# Designing a minibinder against a Ruminococcus DUF6630 protein

A phenylalanine on a helix, its aromatic ring lying close to a run of acidic side chains, was the landmark of this binding site. It belonged to the target, a DUF6630 domain-containing protein from Ruminococcus, of which the sequence here may be a single domain.

Target sequence: MGLFDKFKKIQNNDSAENSKMIAEIFRIICKGKESVDAEIAECTNSTKDYAEKNKVQFSERGISSDDADADTLMWIGCVDILINNSYAAELDFSCEVEDLIFSIGKLESFSAENITLDVKDFSYDDDITVWLDELDKKLTERGLCIGGIDIDSDSYVVFLTDINTLGKLKDSACSIGRRIDYAKNL

The starting design was a 65-residue minibinder: MSFFRLNEADQREFALFILRILEEEAGDDPEFRFYLDRAWEAYERGDYEEWVYWRKQYREYRRSR

Predicted complex (target, then binder):
Amino acid sequence: MGLFDKFKKIQNNDSAENSKMIAEIFRIICKGKESVDAEIAECTNSTKDYAEKNKVQFSERGISSDDADADTLMWIGCVDILINNSYAAELDFSCEVEDLIFSIGKLESFSAENITLDVKDFSYDDDITVWLDELDKKLTERGLCIGGIDIDSDSYVVFLTDINTLGKLKDSACSIGRRIDYAKNL
Amino acid sequence: MSFFRLNEADQREFALFILRILEEEAGDDPEFRFYLDRAWEAYERGDYEEWVYWRKQYREYRRSR
Repeated sequence: MGLFDKFKKIQNNDSAENSKMIAEIFRIICKGKESVDAEIAECTNSTKDYAEKNKVQFSERGISSDDADADTLMWIGCVDILINNSYAAELDFSCEVEDLIFSIGKLESFSAENITLDVKDFSYDDDITVWLDELDKKLTERGLCIGGIDIDSDSYVVFLTDINTLGKLKDSACSIGRRIDYAKNL
Repeated sequence: MSFFRLNEADQREFALFILRILEEEAGDDPEFRFYLDRAWEAYERGDYEEWVYWRKQYREYRRSR
């Protein structure tokens, strides 16, 4: 068995089961914030209605609310819910380090930790993967890390969580054919 | 490619955050100063689109030199 063995995508044919897992994943990332969790529930329980109501948002990503499958609408919709509520941030792969530091600093979950980041601790000559690794090193003493949500895009969707929770999120996303990992590994 | 979306208040906070960092980096380099002065002027006018343009010029110079 060589490197050419593809991950067999776990086939989950029951959208109701995927819906529940997606809702749980994103509820964990938003730290159970009730208003955000209610929006997640709307997206996962009434996906077509949610997608129609938010058609412009999906079209900005090149996603047709009418033609995309429900699992894609749920996943991307919940990512945007996190971003709109500051539980995740999306950064272009070509961003500057100061963009990354600002974006992390604006996360609701980061504000709660009272951590100060200094741009001078990073080299502008590096790239986002290196900066994410450096961030993780600074966060490890507090049991924290920067997670990433894969949306099949050049951008990085990042969030703050504890290391044990990221492990569980990674397994949960994998179980429905999605990917969550340390952002530096994406 | 889209950048993260910011409301007007967050745009001003972001722009000021970035400008303070760039002031420290630029020092006396005349090309950095030229772009940074334009970016400050755009910031003072509240013209975020123009600020993004001058910040981009600063970034391109930073990476090219």

All structures and changes in binding described here were computed, and none was measured.

The landmark was the target's F102. In the starting model, the binder's first helix laid F14 and F17 against it, while its third helix presented R55, R59, R62 and R63 to the target's acidic stretch of E96, E98 and D99. Each mutant was made from, and compared with, the best design up to that point, called the parent. All mutations were in the binder.

## 1. M1N

Computed binding went down with M1N. The methionine, in the binder's opening loop, had only grazed the target's D92, and asparagine found no lasting partner. Elsewhere, binder E13 stopped packing on target K106, and binder R5 came near the like-charged target R61. These shifts may have mattered, but the contacts at position 1 explained little.

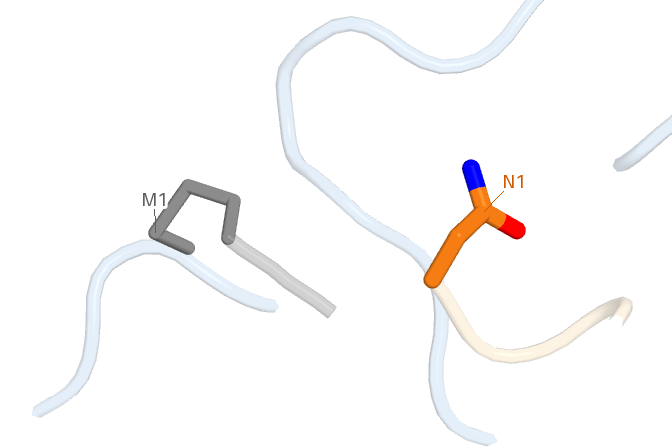
M1N, with the old binder laid onto the new pose and no target residue near enough to draw; close-ups show the old side chain in gray, the new one in orange and target residues in blue. In every panel, a dashed line is a polar contact in that particular model; only those that persist from model to model count as bonds in the text.

## 2. F17V

The F17V mutant was predicted to bind much more weakly. From the first helix, phenylalanine had packed on both E98 and F102 of the target, whereas valine reached only F102. A short, branched side chain probably could not cover the surface that the ring had covered.

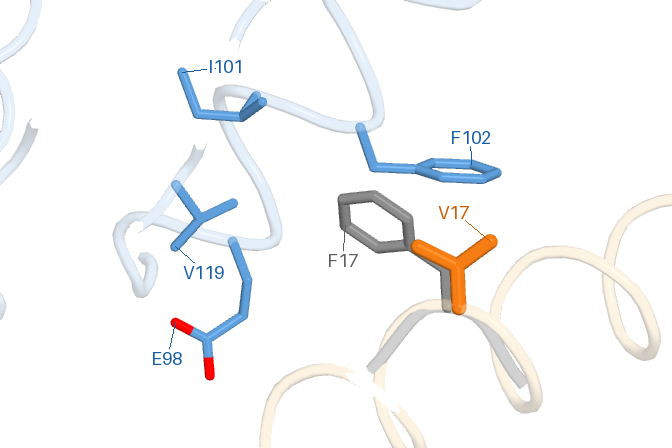
F17V beside target residues E98, I101, F102 and V119.

## 3. E25Q

With E25Q, computed binding went up. This glutamate in the first helix had scarcely met the target's Y124, but glutamine packed against it. The two side chains are nearly the same size, so the likely benefit was the removal of a negative charge near an acidic surface, letting the amide settle on the ring. The mutant became the parent.

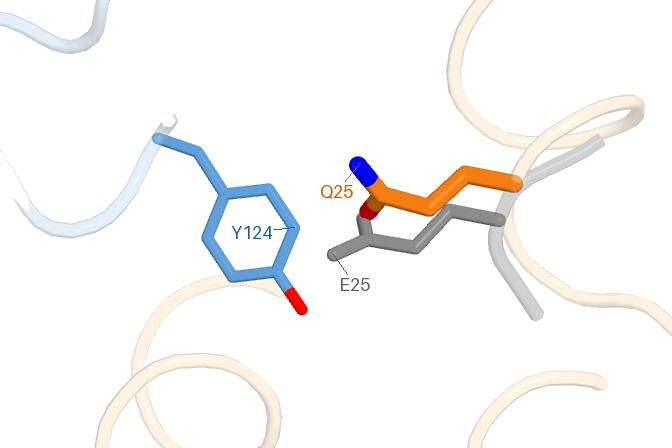
E25Q beside the target's Y124.

## 4. F17W

F17W lowered computed binding. In this parent, F17 packed only on the target's F102, while tryptophan spread across E98, I101, F102 and V119. However, binder E13 lost its packing on target K106, and binder Q25 came off target Y124. The larger ring may have nudged the helix out of place, so that touching more of the target locally brought no net gain.

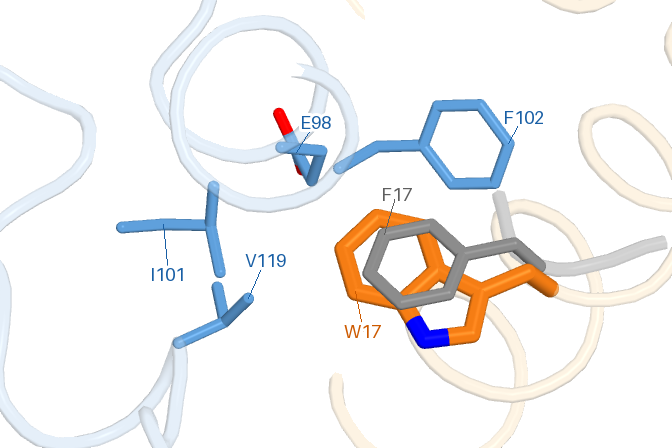
F17W with target residues E98, I101, F102 and V119.

## 5. F17M

Computed binding fell sharply for F17M. Methionine still packed on the target's F102, and the target's K106 gained a salt bridge with binder D10 while losing its packing with E13. Those contacts hardly accounted for so large a drop. Taken with valine and tryptophan, the result suggested that the position needed the size and flat, rigid shape of a phenyl ring.

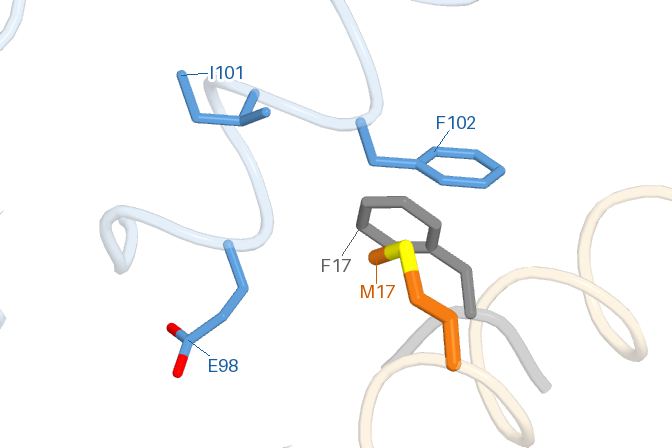
F17M with target residues E98, I101 and F102.

## 6. R59V

The R59V mutant was predicted to bind more tightly. Arginine, in the third helix, had packed on the target's E96 and formed a salt bridge with it; valine kept only the packing. Since binder R62 and R63 also paired with E96, this bridge may have been redundant, and a compact neutral residue may have eased the crowding of positive charges. R59V was carried forward alongside E25Q.

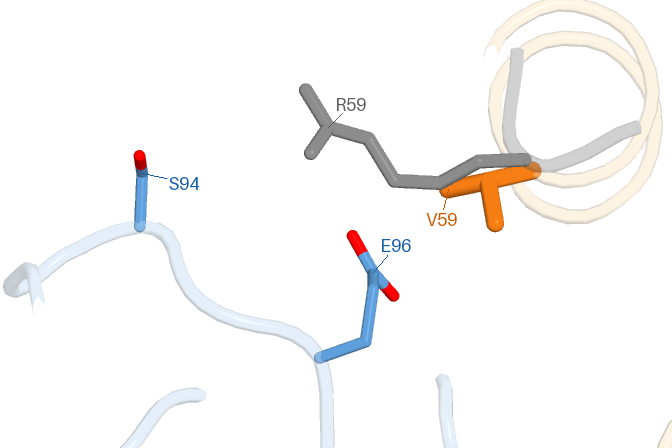
R59V near the target's S94 and E96.

## 7. R62Y

R62Y brought a steep fall in computed binding. One helical turn beyond position 59, this arginine had bridged the target's E96 and E98 while packing on its Y124. Tyrosine preserved the packing but could form neither salt bridge, and binder R63 lost its hydrogen bond to the backbone of target D126. Contact with the ring was apparently no substitute for charge.

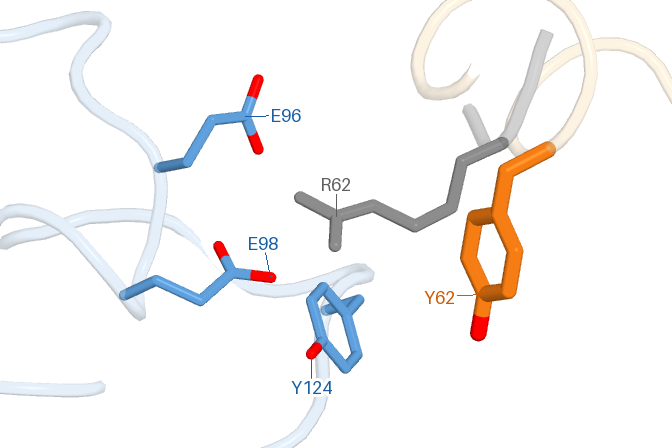
R62Y among target residues E96, E98 and Y124.

## 8. L19A

Computed binding stayed about the same with L19A. Neither leucine nor alanine at this first-helix position made sustained contact with the target, which probably explained the tolerance. Binder R5 and D10 picked up charged neighbours on the target, to no net effect, and the parent was retained.

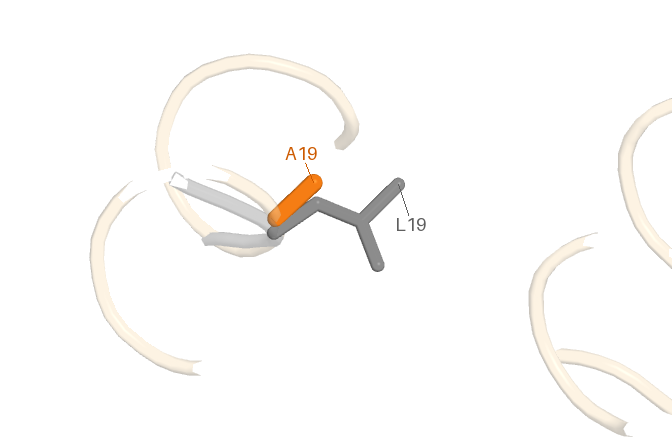
L19A, with no target residue close enough to be drawn.

## 9. R5D

R5D also left computed binding essentially unchanged. This loop arginine had formed a salt bridge with the target's E60 in the starting model, but only brushed it in the current parent, and aspartate had no stable contact. R5 had shifted between partners from model to model, suggesting that it contributed little. The mutation was not kept.

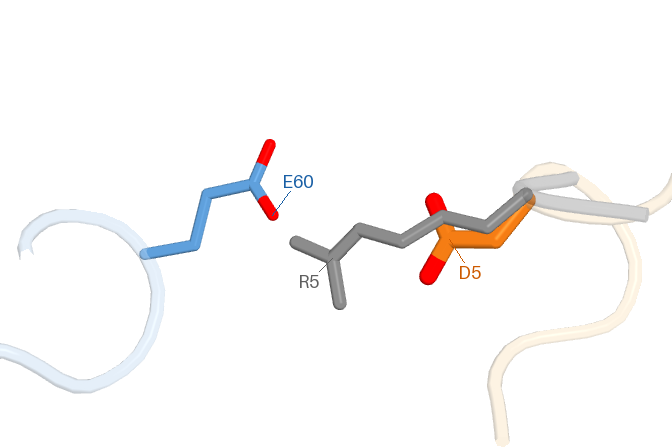
R5D near the target's E60.

## 10. R62N

The R62N mutant was predicted to bind far more weakly. Short, neutral asparagine gave up the salt bridges to the target's E96 and E98 as well as the packing on Y124. Binder R63 also lost its hydrogen bonds to the backbone of target Y124 and D126, and new contacts by binder M1, D10 and I21 did not compensate. Both replacements of R62 thus pointed to a need for a long, positively charged side chain.

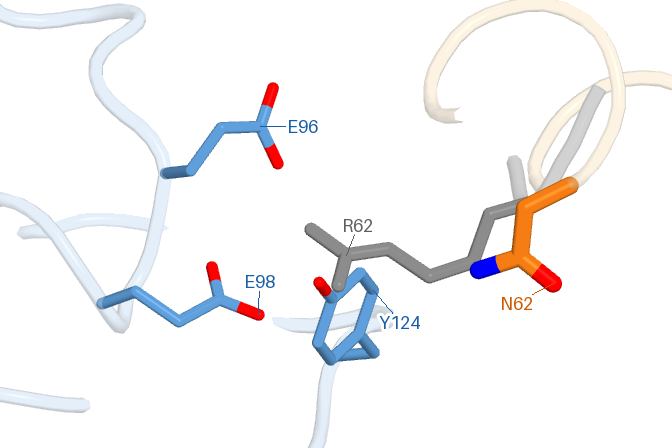
R62N among target residues E96, E98 and Y124.

## 11. L22Y

Computed binding rose with L22Y. Leucine, in the first helix, had lain at the very edge of contact with the target's E98. Tyrosine both packed on that glutamate and hydrogen-bonded to it. Its ring and hydroxyl plausibly suited a side chain with a nonpolar stem and a charged tip. This mutant became the new parent.

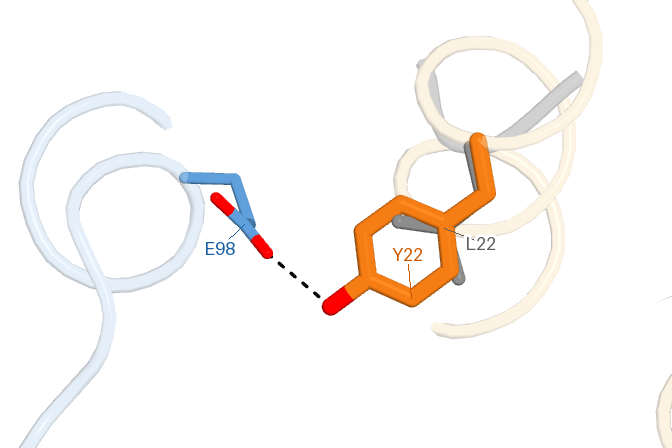
L22Y beside the target's E98.

## 12. Y22K

For Y22K, computed binding dropped a long way. Lysine exchanged the tyrosine's packing and hydrogen bond for salt bridges with the target's E96 and E98. Meanwhile, binder R62 lost its own bridge to E98, and R63 lost its hydrogen bond to the backbone of target Y124. The lysine may have competed with R62 for the same carboxylate, whereas neutral tyrosine had been able to share it.

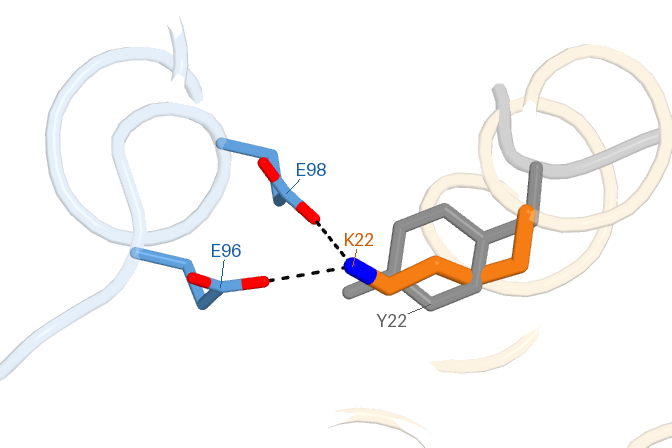
Y22K with the target's E96 and E98.

## 13. E24H

E24H made no appreciable difference to computed binding. The first-helix glutamate had formed a salt bridge with the target's K120, and histidine held no regular contact. Binder M1 also slipped off target F102. The bridge was probably worth little, as is common for ion pairs exposed to water. The parent stayed in place.

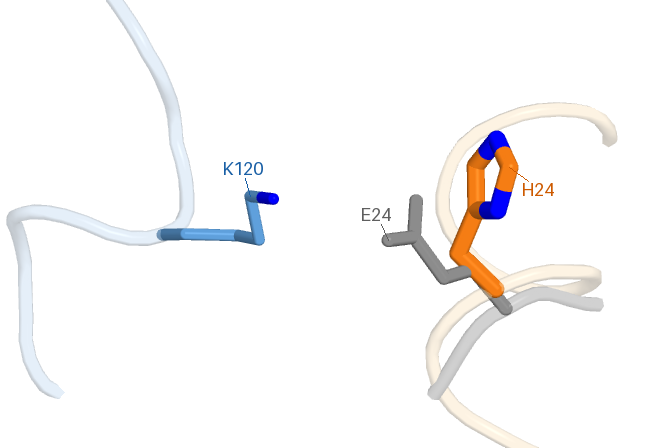
E24H near the target's K120.

## 14. R55G

Computed binding went down heavily with R55G. This third-helix arginine had paired with the target's E98 and D99, and glycine had no side chain to reach either. Binder Y22 lost its hold on E98 too, although I21 and Q25 gained contacts there. The missing salt bridges were a likely cause, but glycine could also have loosened the helix.

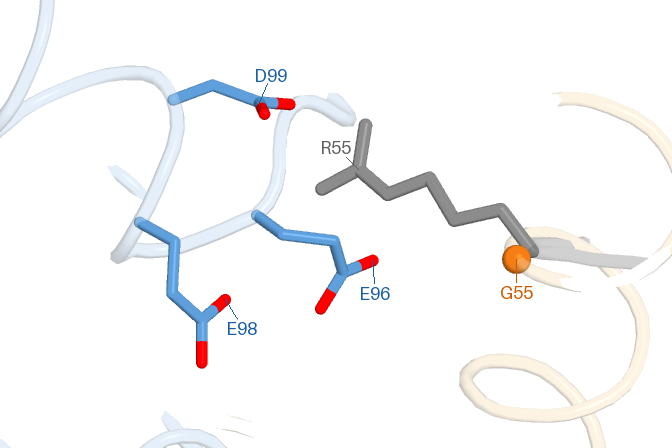
R55G with target residues E96, E98 and D99.

## 15. R55F

The R55F mutant was likewise predicted to bind much more weakly. Phenylalanine formed no salt bridges and only skimmed the target's E96 and D99. This time binder Y22 kept its contacts, and the new residue was both bulky and better suited to a helix than glycine. The loss of charge pairing with target E98 and D99 was therefore the simplest explanation for both results.

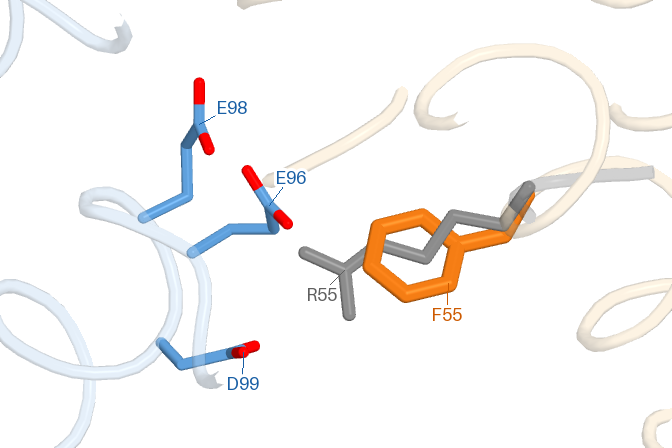
R55F with target residues E96, E98 and D99.

## 16. R65G

With R65G, computed binding held roughly level. The arginine, in the loop at the binder's C-terminus, had made only glancing contact with the target's Y124, and glycine made none that persisted. It seemed to lie too far out to matter, and the mutation was not adopted.

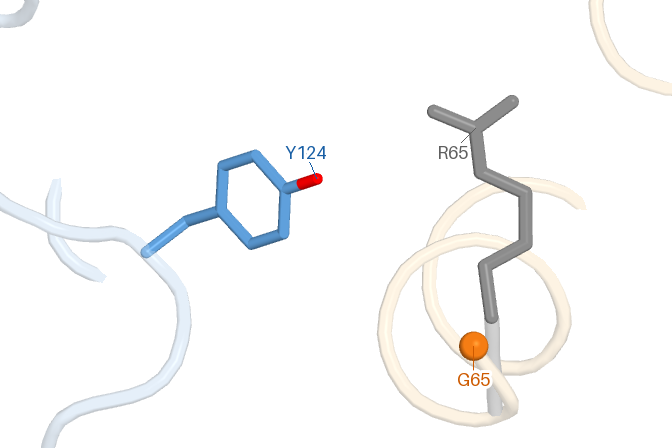
R65G near the target's Y124.

## What this target wants from a binder

The best design was L22Y/E25Q/R59V, which was predicted, with a confidently modelled interface, to bind far more tightly than the starting design.

Final sequence: MSFFRLNEADQREFALFILRIYEEQAGDDPEFRFYLDRAWEAYERGDYEEWVYWRKQYVEYRRSR

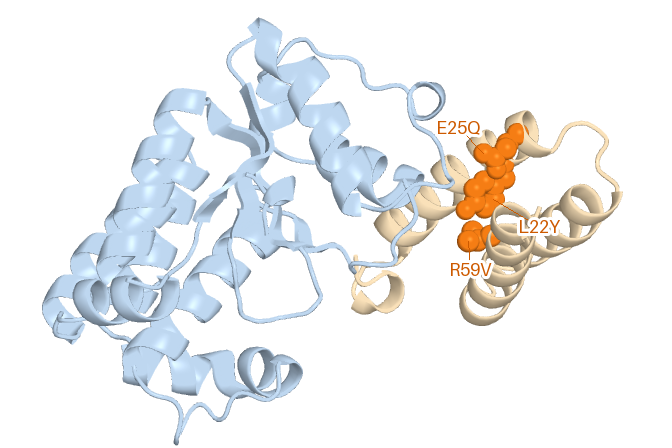
The whole final complex, with the target in pale blue, the binder in pale orange and the side chains that differ from the start as orange spheres.

The predictions favored phenylalanine at binder position 17, against the target's F102, and arginines at 55 and 62, spanning the target's E98/D99 and E96/E98 respectively. Around these anchors they favored neutral side chains that packed: tyrosine at 22, which also hydrogen-bonded to target E98, glutamine at 25 on target Y124, and valine at 59 on target E96. Methionine was preferred to asparagine at position 1, for less clear reasons. Binder F14, I18, I21 and R63 also sat in the interface but went untested, while positions 5, 19, 24 and 65 tolerated the mutations tried.

The predictions argued against a smaller, larger or more flexible residue at 17, an uncharged one at 55 or 62, and a lysine at 22. Even on this acidic surface, positive charge improved computed binding only in particular places, apparently where it could pair with carboxylates without crowding another arginine.